Client: The site on this target features a phenylalanine in a loop, just after a pair of glycines, with helices alongside. What does a nanobody need in order to fit there?

The target is a TIGR01244 family protein from Tardibacter chloracetimidivorans: MFKKLDEKTFVAGQIAPADLAEARTTGITLVINNRPDGEAPGQPGGSEIEAAARAAGMDYAAIPVSGGFSMEQVEAMRTALESADGPVLAFCRSGTRSTNLWSLARASMGDSPQSLSEKAAAQGYDLSPLMGALTQLSSKS

The starting nanobody is: DVQLVESGGGLVQPGGSLRLSCAASESISRYLFMAWYRQGPGEQRELVAVISDDGGANYADSVKGRFTISRDNAKNMVYLLMSNLRPEDTAVYYCNRLLARPWGQGTQVTVSS

Here is the predicted structure of the unmutated complex.
Amino acid sequence: MFKKLDEKTFVAGQIAPADLAEARTTGITLVINNRPDGEAPGQPGGSEIEAAARAAGMDYAAIPVSGGFSMEQVEAMRTALESADGPVLAFCRSGTRSTNLWSLARASMGDSPQSLSEKAAAQGYDLSPLMGALTQLSSKS
Amino acid sequence: DVQLVESGGGLVQPGGSLRLSCAASESISRYLFMAWYRQGPGEQRELVAVISDDGGANYADSVKGRFTISRDNAKNMVYLLMSNLRPEDTAVYYCNRLLARPWGQGTQVTVSS
Repeated sequence: MFKKLDEKTFVAGQIAPADLAEARTTGITLVINNRPDGEAPGQPGGSEIEAAARAAGMDYAAIPVSGGFSMEQVEAMRTALESADGPVLAFCRSGTRSTNLWSLARASMGDSPQSLSEKAAAQGYDLSPLMGALTQLSSKS
Repeated sequence: DVQLVESGGGLVQPGGSLRLSCAASESISRYLFMAWYRQGPGEQRELVAVISDDGGANYADSVKGRFTISRDNAKNMVYLLMSNLRPEDTAVYYCNRLLARPWGQGTQVTVSS
């Protein structure tokens, strides 16, 4: 199940190659993998997901997140969101890391922390641990 | 992988001050946010302060104006200067990269008359 955060961005937990047909039908143009390879037994490899995404006519980017957030990850996410030709689907194990990274990227573009928190909460994601960080990024834009 | 060691806690009277230190085992300059958390008796761990790589800081409402977070990327250190301490500030204090695991041992702060 893909959860819509805003007009541009959907998030999900771990997807399988078979899910890419639904992603294409939804209008997704870019798949963003936020999950490091090898986190769990039976986890589809990122290269397998990439191959399926490209075969379905979507682009693919990997921005793995495992422990905290670096400037490089936030910038990569910002660039992916800005450059995509249509909606994006970002995924990790549960969608939480993808939602957190989306929020940091959007805040760096000037979105208000309150608006981001409301959009995430509507899909069951809690941004309260990030509000201070979102405020910092949003105030600099 | 990165290890974080908190220190500087202790017993202080209300109104007192303490400076907590957090020593990292490797460079912290690449981490966009470093943070202090605390966990009081019987409570869940809560975020107290966060500092960005360029020094911008944000604080929980309960500590605004009394606590100051800082980071020294050259020394791989993060600090929390606590002033005008209150009994409610009694907790084990933890340092980490924002939203990261695992937790270190923490440092105990006890504010009691």

Consultant: The structures and binding effects here are all computed, so experiments might show something different. Numbering is sequential along each chain, with no antibody scheme. Initially, the binder's CDR1 meets that phenylalanine, target Phe69, and nearby helical residues. CDR2 lies along target Gly132, Gln136 and Lys140, while CDR3 reaches target Gly67, Phe69, Pro129 and Leu130. Each mutant is compared with the parent sequence, meaning the best design so far.

Client: Is the L32F mutant worse at binding than the parent sequence?

Consultant: Yes, it is predicted to be far worse. Leu32 in CDR1 makes a backbone-to-backbone hydrogen bond with target Phe69 and rests against target Met71 and Val74. With phenylalanine, no reliable binding arrangement emerges. The rigid ring may fit poorly where a branched leucine sits comfortably.

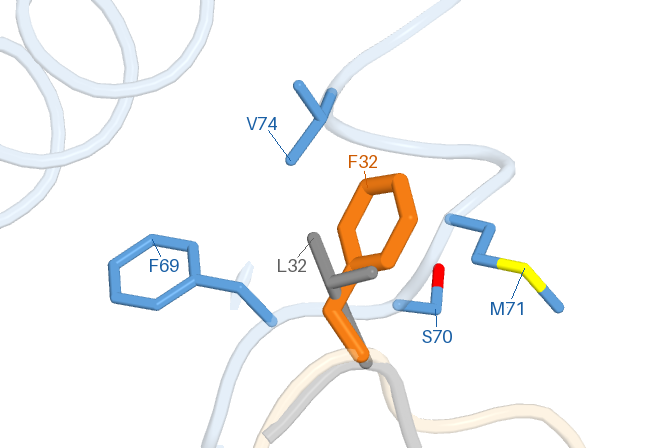
L32F beside target Phe69, Met71 and Val74, with the old side chain gray, the new one orange and target residues blue. In every panel, a dashed line is a polar contact in that particular model; only those that persist from model to model count as bonds in the text.

Client: Would you expect S52Y to destabilise the complex?

Consultant: Yes, it is predicted to be greatly destabilised. Ser52 in CDR2 hydrogen-bonds to target Lys140, whereas the mutant cannot be placed with confidence. Tyrosine keeps a hydroxyl but carries it much farther out, on a ring that is probably too bulky here.

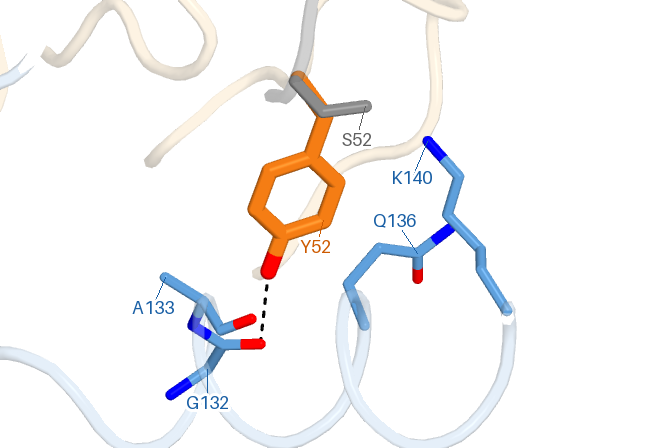
S52Y with target Gly132, Ala133, Gln136 and Lys140.

Client: Suppose someone swaps in R97H. Would that be an upgrade?

Consultant: No, a predicted downgrade. Arg97 in CDR3 lies against target Gly67 and hydrogen-bonds to its backbone. Histidine touches both target Gly67 and Gly68, and bonds to the Gly68 backbone instead. Arginine's reach and flexibility may suit this loop better.

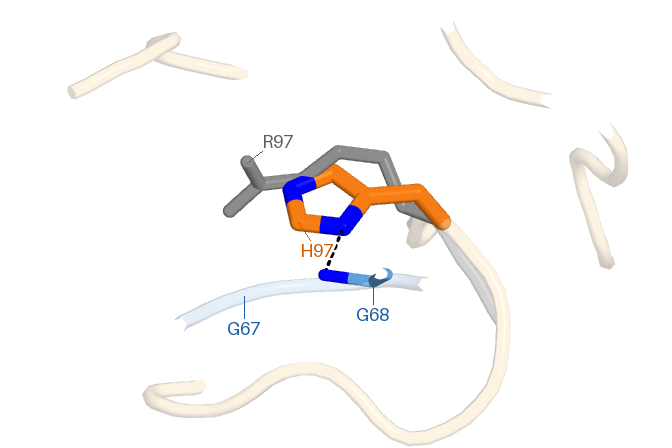
R97H with target Gly67 and Gly68.

Client: Is binding preserved, improved or reduced following R30K?

Consultant: Preserved, according to the prediction, and the parent sequence stays. Arg30 in CDR1 only grazes target Ser70, Met71 and Glu72, and lysine grazes the first two. Binder Arg97 also loses its bond to target Gly67, but keeping the charge at a peripheral position seems to change little overall.

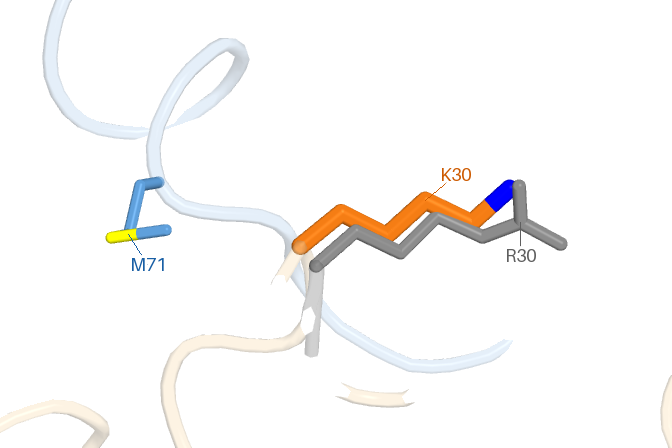
R30K with target Met71.

Client: Does the N58T mutant bind worse than the parent sequence?

Consultant: No, it is predicted to bind better, so N58T is carried forward. Asn58 in CDR2 sits against target Gly132. Threonine keeps that contact and adds packing and a hydrogen bond with target Gln136. Binder Ser52 also gains a bond to that glutamine, while binder Val50 loses its packing against target Gly132. Closer engagement of the glutamine may explain the gain.

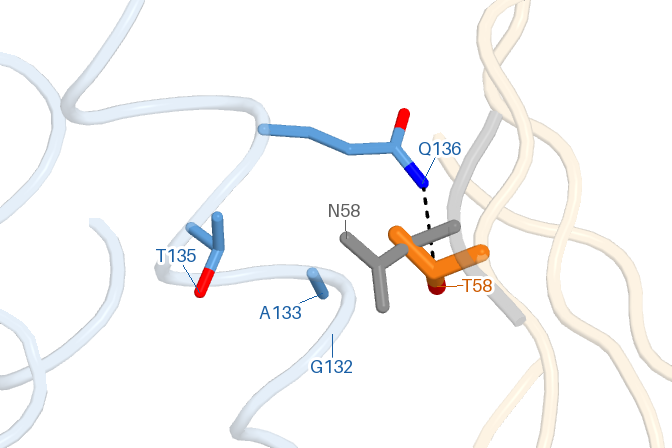
N58T with target Gly132, Ala133, Thr135 and Gln136.

Client: Would you expect Y31F together with G56F to destabilise the complex?

Consultant: Yes, severely, as modelled. Tyr31 in CDR1 skims target Gly67 and Phe69, and its replacement skims only Phe69. In CDR2, Gly56 hardly meets target Gln136, whereas Phe56 packs against it and bonds to it through the binder backbone. Binder Ser52 loses its own bond to that glutamine. Losing glycine's flexibility could be costly, but neither substitution can be blamed alone.

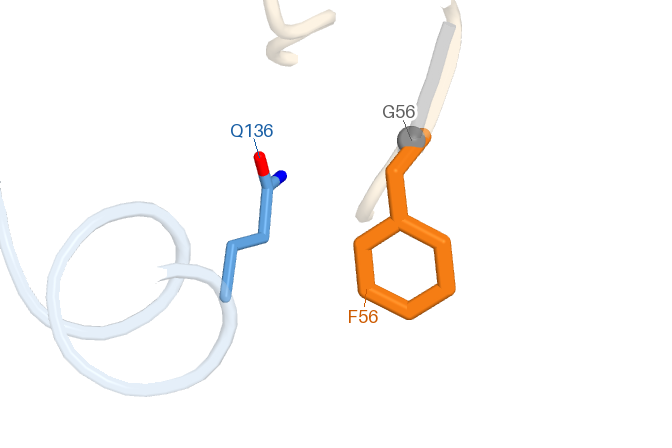
G56F with target Gln136.

Client: Suppose R30E and T58V go in together. Is that an upgrade?

Consultant: No, a large predicted downgrade, with no dependable placement of the binder. Valine has threonine's shape but lacks its hydroxyl, so it probably forfeits the hydrogen bond to target Gln136. Glutamate puts a negative charge where binder Arg30 brushes target Glu72, which could cause repulsion. Either or both may be responsible.

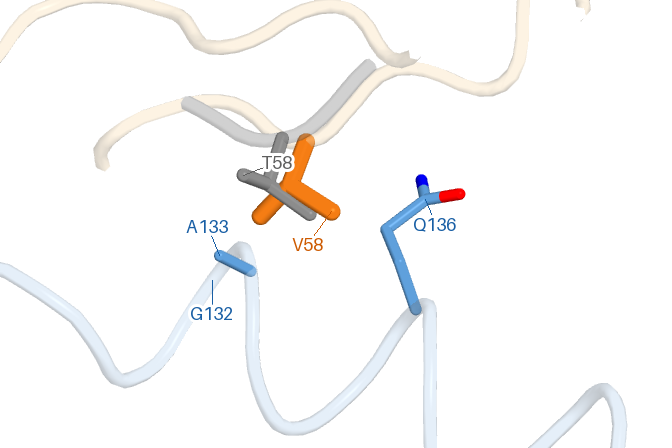
T58V with target Gly132, Ala133 and Gln136.

Client: Is binding preserved, improved or reduced with V50S and L99S?

Consultant: Sharply reduced, in the prediction. In the parent sequence, Val50 in CDR2 lightly touches target Gln136, and Leu99 in CDR3 leans on target Pro129 and Leu130. The mutant has no trustworthy bound structure. Polar serines may cover this surface poorly, though their separate effects are unknown.

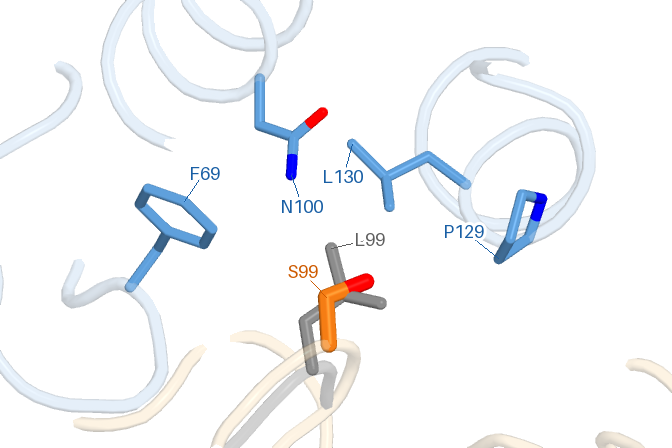
L99S with target Phe69, Asn100, Pro129 and Leu130.

Client: With Thr58 now in the binder, is L32F worse than the parent sequence?

Consultant: Yes, predicted binding is again far worse. Here binder Leu32 contacts target Met71 and Leu137 and pairs its backbone with target Phe69. Phenylalanine keeps the packing and adds target Val74, while binder Tyr31 gains contact with target Ser70, but the backbone bond disappears. The ring may be nudging CDR1 out of position.

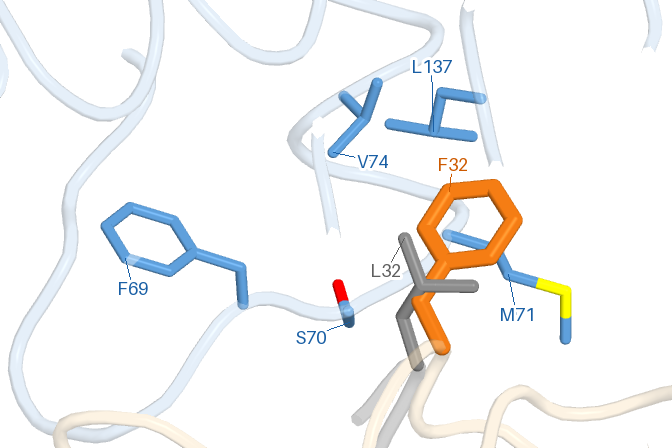
L32F with target Phe69, Met71, Val74 and Leu137.

Client: Would R30F destabilise the complex?

Consultant: No, computed stability stays about the same, and the substitution is not kept. Phenylalanine settles against target Ser70 and Glu72, which binder Arg30 only brushes. These polar residues presumably offer an aromatic ring little reward.

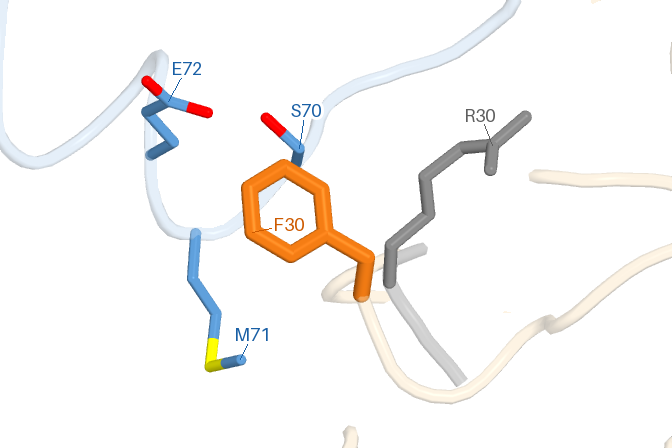
R30F with target Ser70, Met71 and Glu72.

Client: Suppose someone introduces R30M and D54W. Would that be an upgrade?

Consultant: Yes, a predicted upgrade, and both join the parent sequence. Asp54 in CDR2 forms a salt bridge with target Lys140. Tryptophan gives that up and spreads across target Gln136, Leu137 and Lys140. Binder Met30 remains at the fringe, and binder Arg97 loses its bond to target Gly67. Covering the helix with a broad ring plausibly outweighs the charge pair, although D54W is not assessed alone.

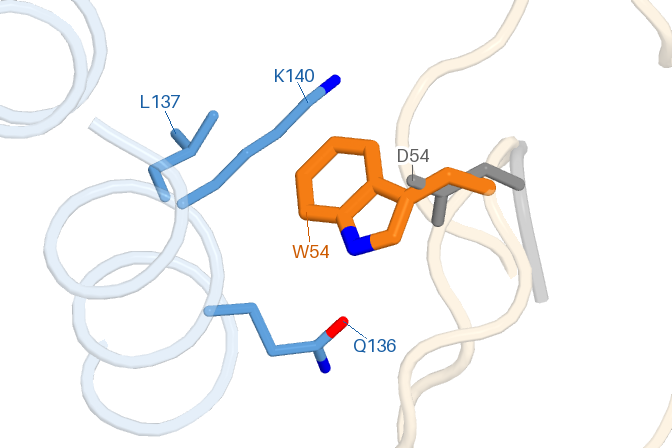
D54W with target Gln136, Leu137 and Lys140.

Client: Does M30F preserve, improve or reduce binding?

Consultant: It is expected to preserve it, so binder Met30 stays. Both side chains make only glancing contact with target Phe69, Ser70 and Met71, with phenylalanine also reaching target Glu72. Binder Arg97 regains its bond to target Gly67 without evident benefit.

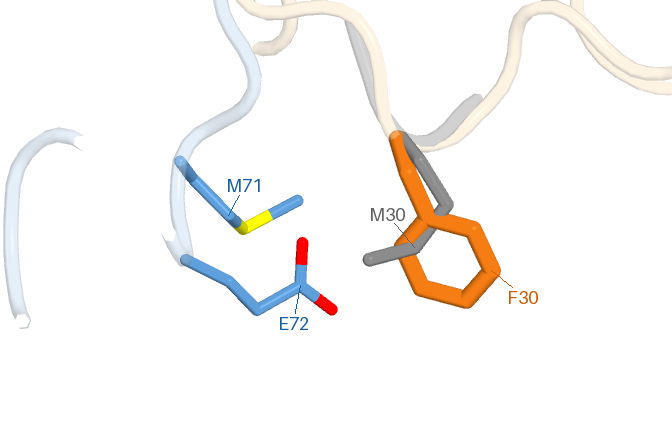
M30F with target Met71 and Glu72.

Client: Is the mutant combining M30F and L32Y worse at binding?

Consultant: Yes, it is predicted to be worse. Binder Tyr32 retains leucine's contacts with target Met71 and Val74, but loses target Ser70 and the backbone bond to target Phe69. Binder Phe30 now pairs its backbone with target Met71, and binder Tyr31 meets target Ser70. These additions apparently fall short of compensating.

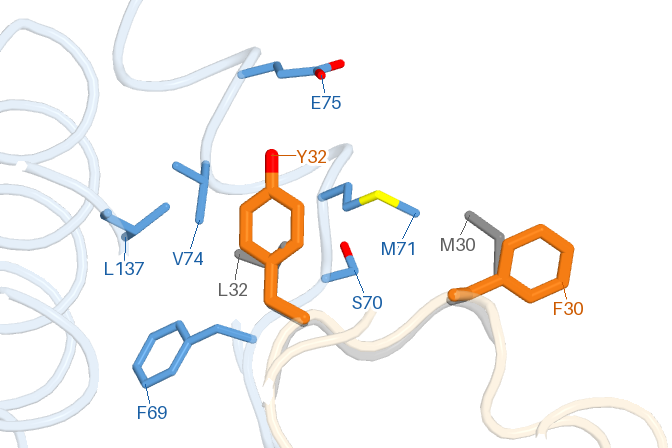
L32Y and M30F with target Phe69, Ser70, Met71 and Val74.

Client: Would you expect L32Y alone to destabilise the complex?

Consultant: Yes, the predicted loss is large. Tyrosine again touches target Met71 and Val74 while giving up the Ser70 contact and the Phe69 bond. The milder loss with M30F suggests that binder Phe30 cushions the damage, perhaps through its backbone bond.

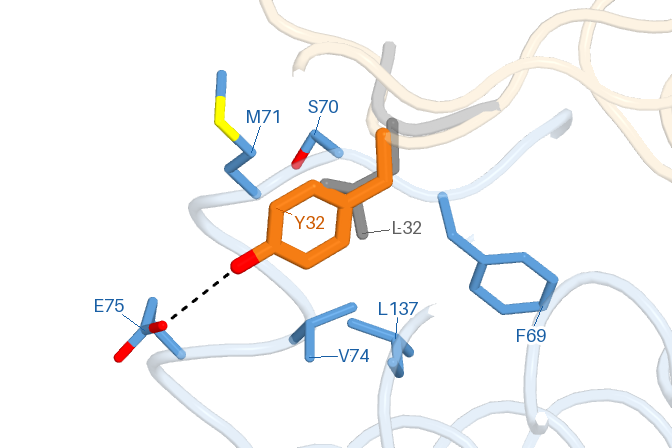
L32Y with target Phe69, Ser70, Met71 and Val74.

Client: Suppose L32Y comes with A100S. Is that an upgrade on the parent sequence?

Consultant: No, a steep downgrade in predicted binding. Ser100 in CDR3 keeps alanine's contact with target Gly67 and adds a hydrogen bond to the target Gly68 backbone. Binder Tyr32 again loses target Ser70, but this time retains the bond to target Phe69. Losing that bond therefore cannot be the whole explanation, and ring size or shape is the likelier common problem.

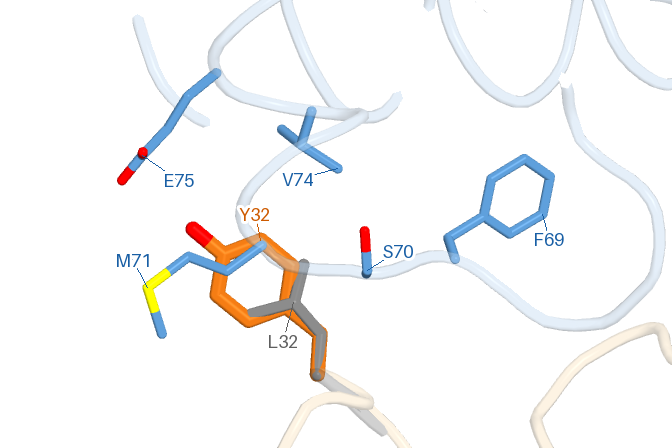
L32Y with target Phe69, Met71, Val74 and Glu75.

Client: Is binding preserved, improved or reduced by the reversion T58N?

Consultant: Reduced, as predicted, so binder Thr58 stays. Both residues lie against target Gly132 and Gln136 and hydrogen-bond to the latter. A backbone bond to that glutamine shifts from binder Val50 to binder Gly56. Such similar contacts do not really explain threonine's advantage.

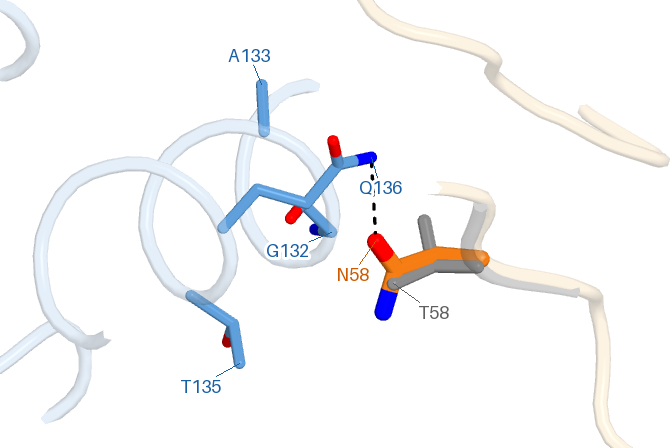
T58N with target Gly132, Ala133, Thr135 and Gln136.

Client: Is the mutant with L99A and A100S worse than the parent sequence?

Consultant: No, it is predicted to bind far better, and both substitutions are kept. Binder Leu99 contacts target Phe69 and Leu130, whereas the smaller alanine rests on target Pro129. Binder Ser100 stays against target Gly67 and again bonds to the Gly68 backbone. The binder's framework Tyr37 now packs against target Pro129 and bonds to its backbone, while binder Tyr31 reaches target Gly68. Trimming the leucine may let the binder settle closer as serine secures the loop, but the credit belongs to the pair.

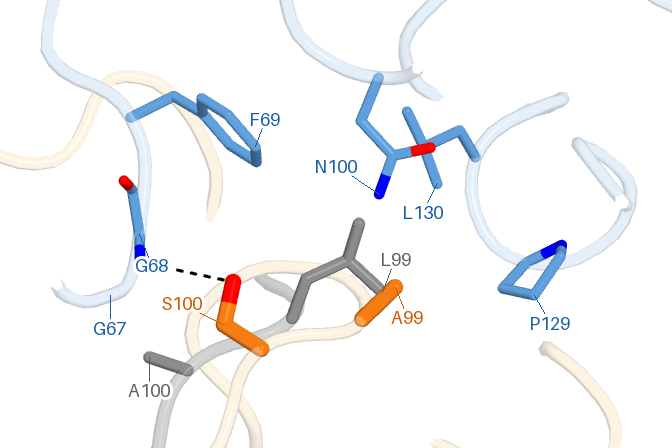
L99A and A100S with target Gly67, Gly68, Phe69, Pro129 and Leu130.

Client: Which design comes out best overall?

Consultant: The one carrying R30M, D54W, N58T, L99A and A100S. Its interface is confidently modelled, and its predicted binding is far better than the starting nanobody's.

Its sequence is: DVQLVESGGGLVQPGGSLRLSCAASESISMYLFMAWYRQGPGEQRELVAVISDWGGATYADSVKGRFTISRDNAKNMVYLLMSNLRPEDTAVYYCNRLASRPWGQGTQVTVSS

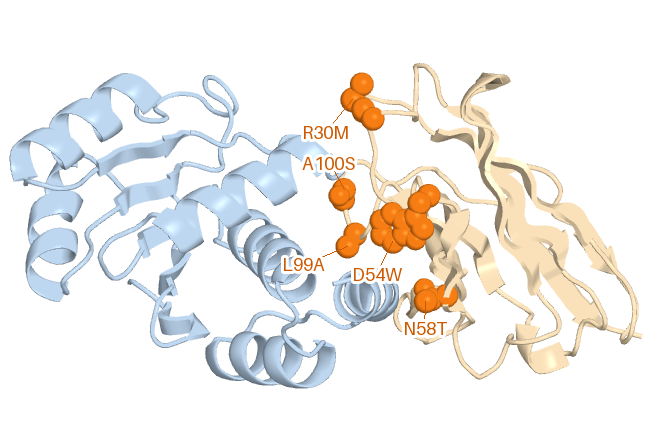
The final complex, with the target pale blue, the binder pale orange and side chains that differ from the start as orange spheres.

Client: So what does this target want from a binder?

Consultant: At the target loop, the predictions favor binder Leu32, pairing backbones with target Phe69 and fitting against target Met71. They also favor binder Arg97 and Ser100 as hydrogen-bond partners for the backbone of target Gly67 and Gly68.

Along the target helix from Gly132 to Lys140, they favor small hydroxyl side chains, binder Ser52 and Thr58, around target Gln136, with the broad ring of binder Trp54 alongside. Binder Phe33 and Leu98 supply hydrophobic packing, though neither is varied. A small Ala99 and framework Tyr37 in the binder meet target Pro129. The support for binder Trp54, Ala99 and Ser100 comes only from paired substitutions, while binder position 30 tolerates several side chains.

In the binder, the predictions disfavor aromatic rings at 32, tyrosine at 52, histidine at 97 and asparagine at 58, along with the pairs Y31F with G56F, R30E with T58V, and V50S with L99S.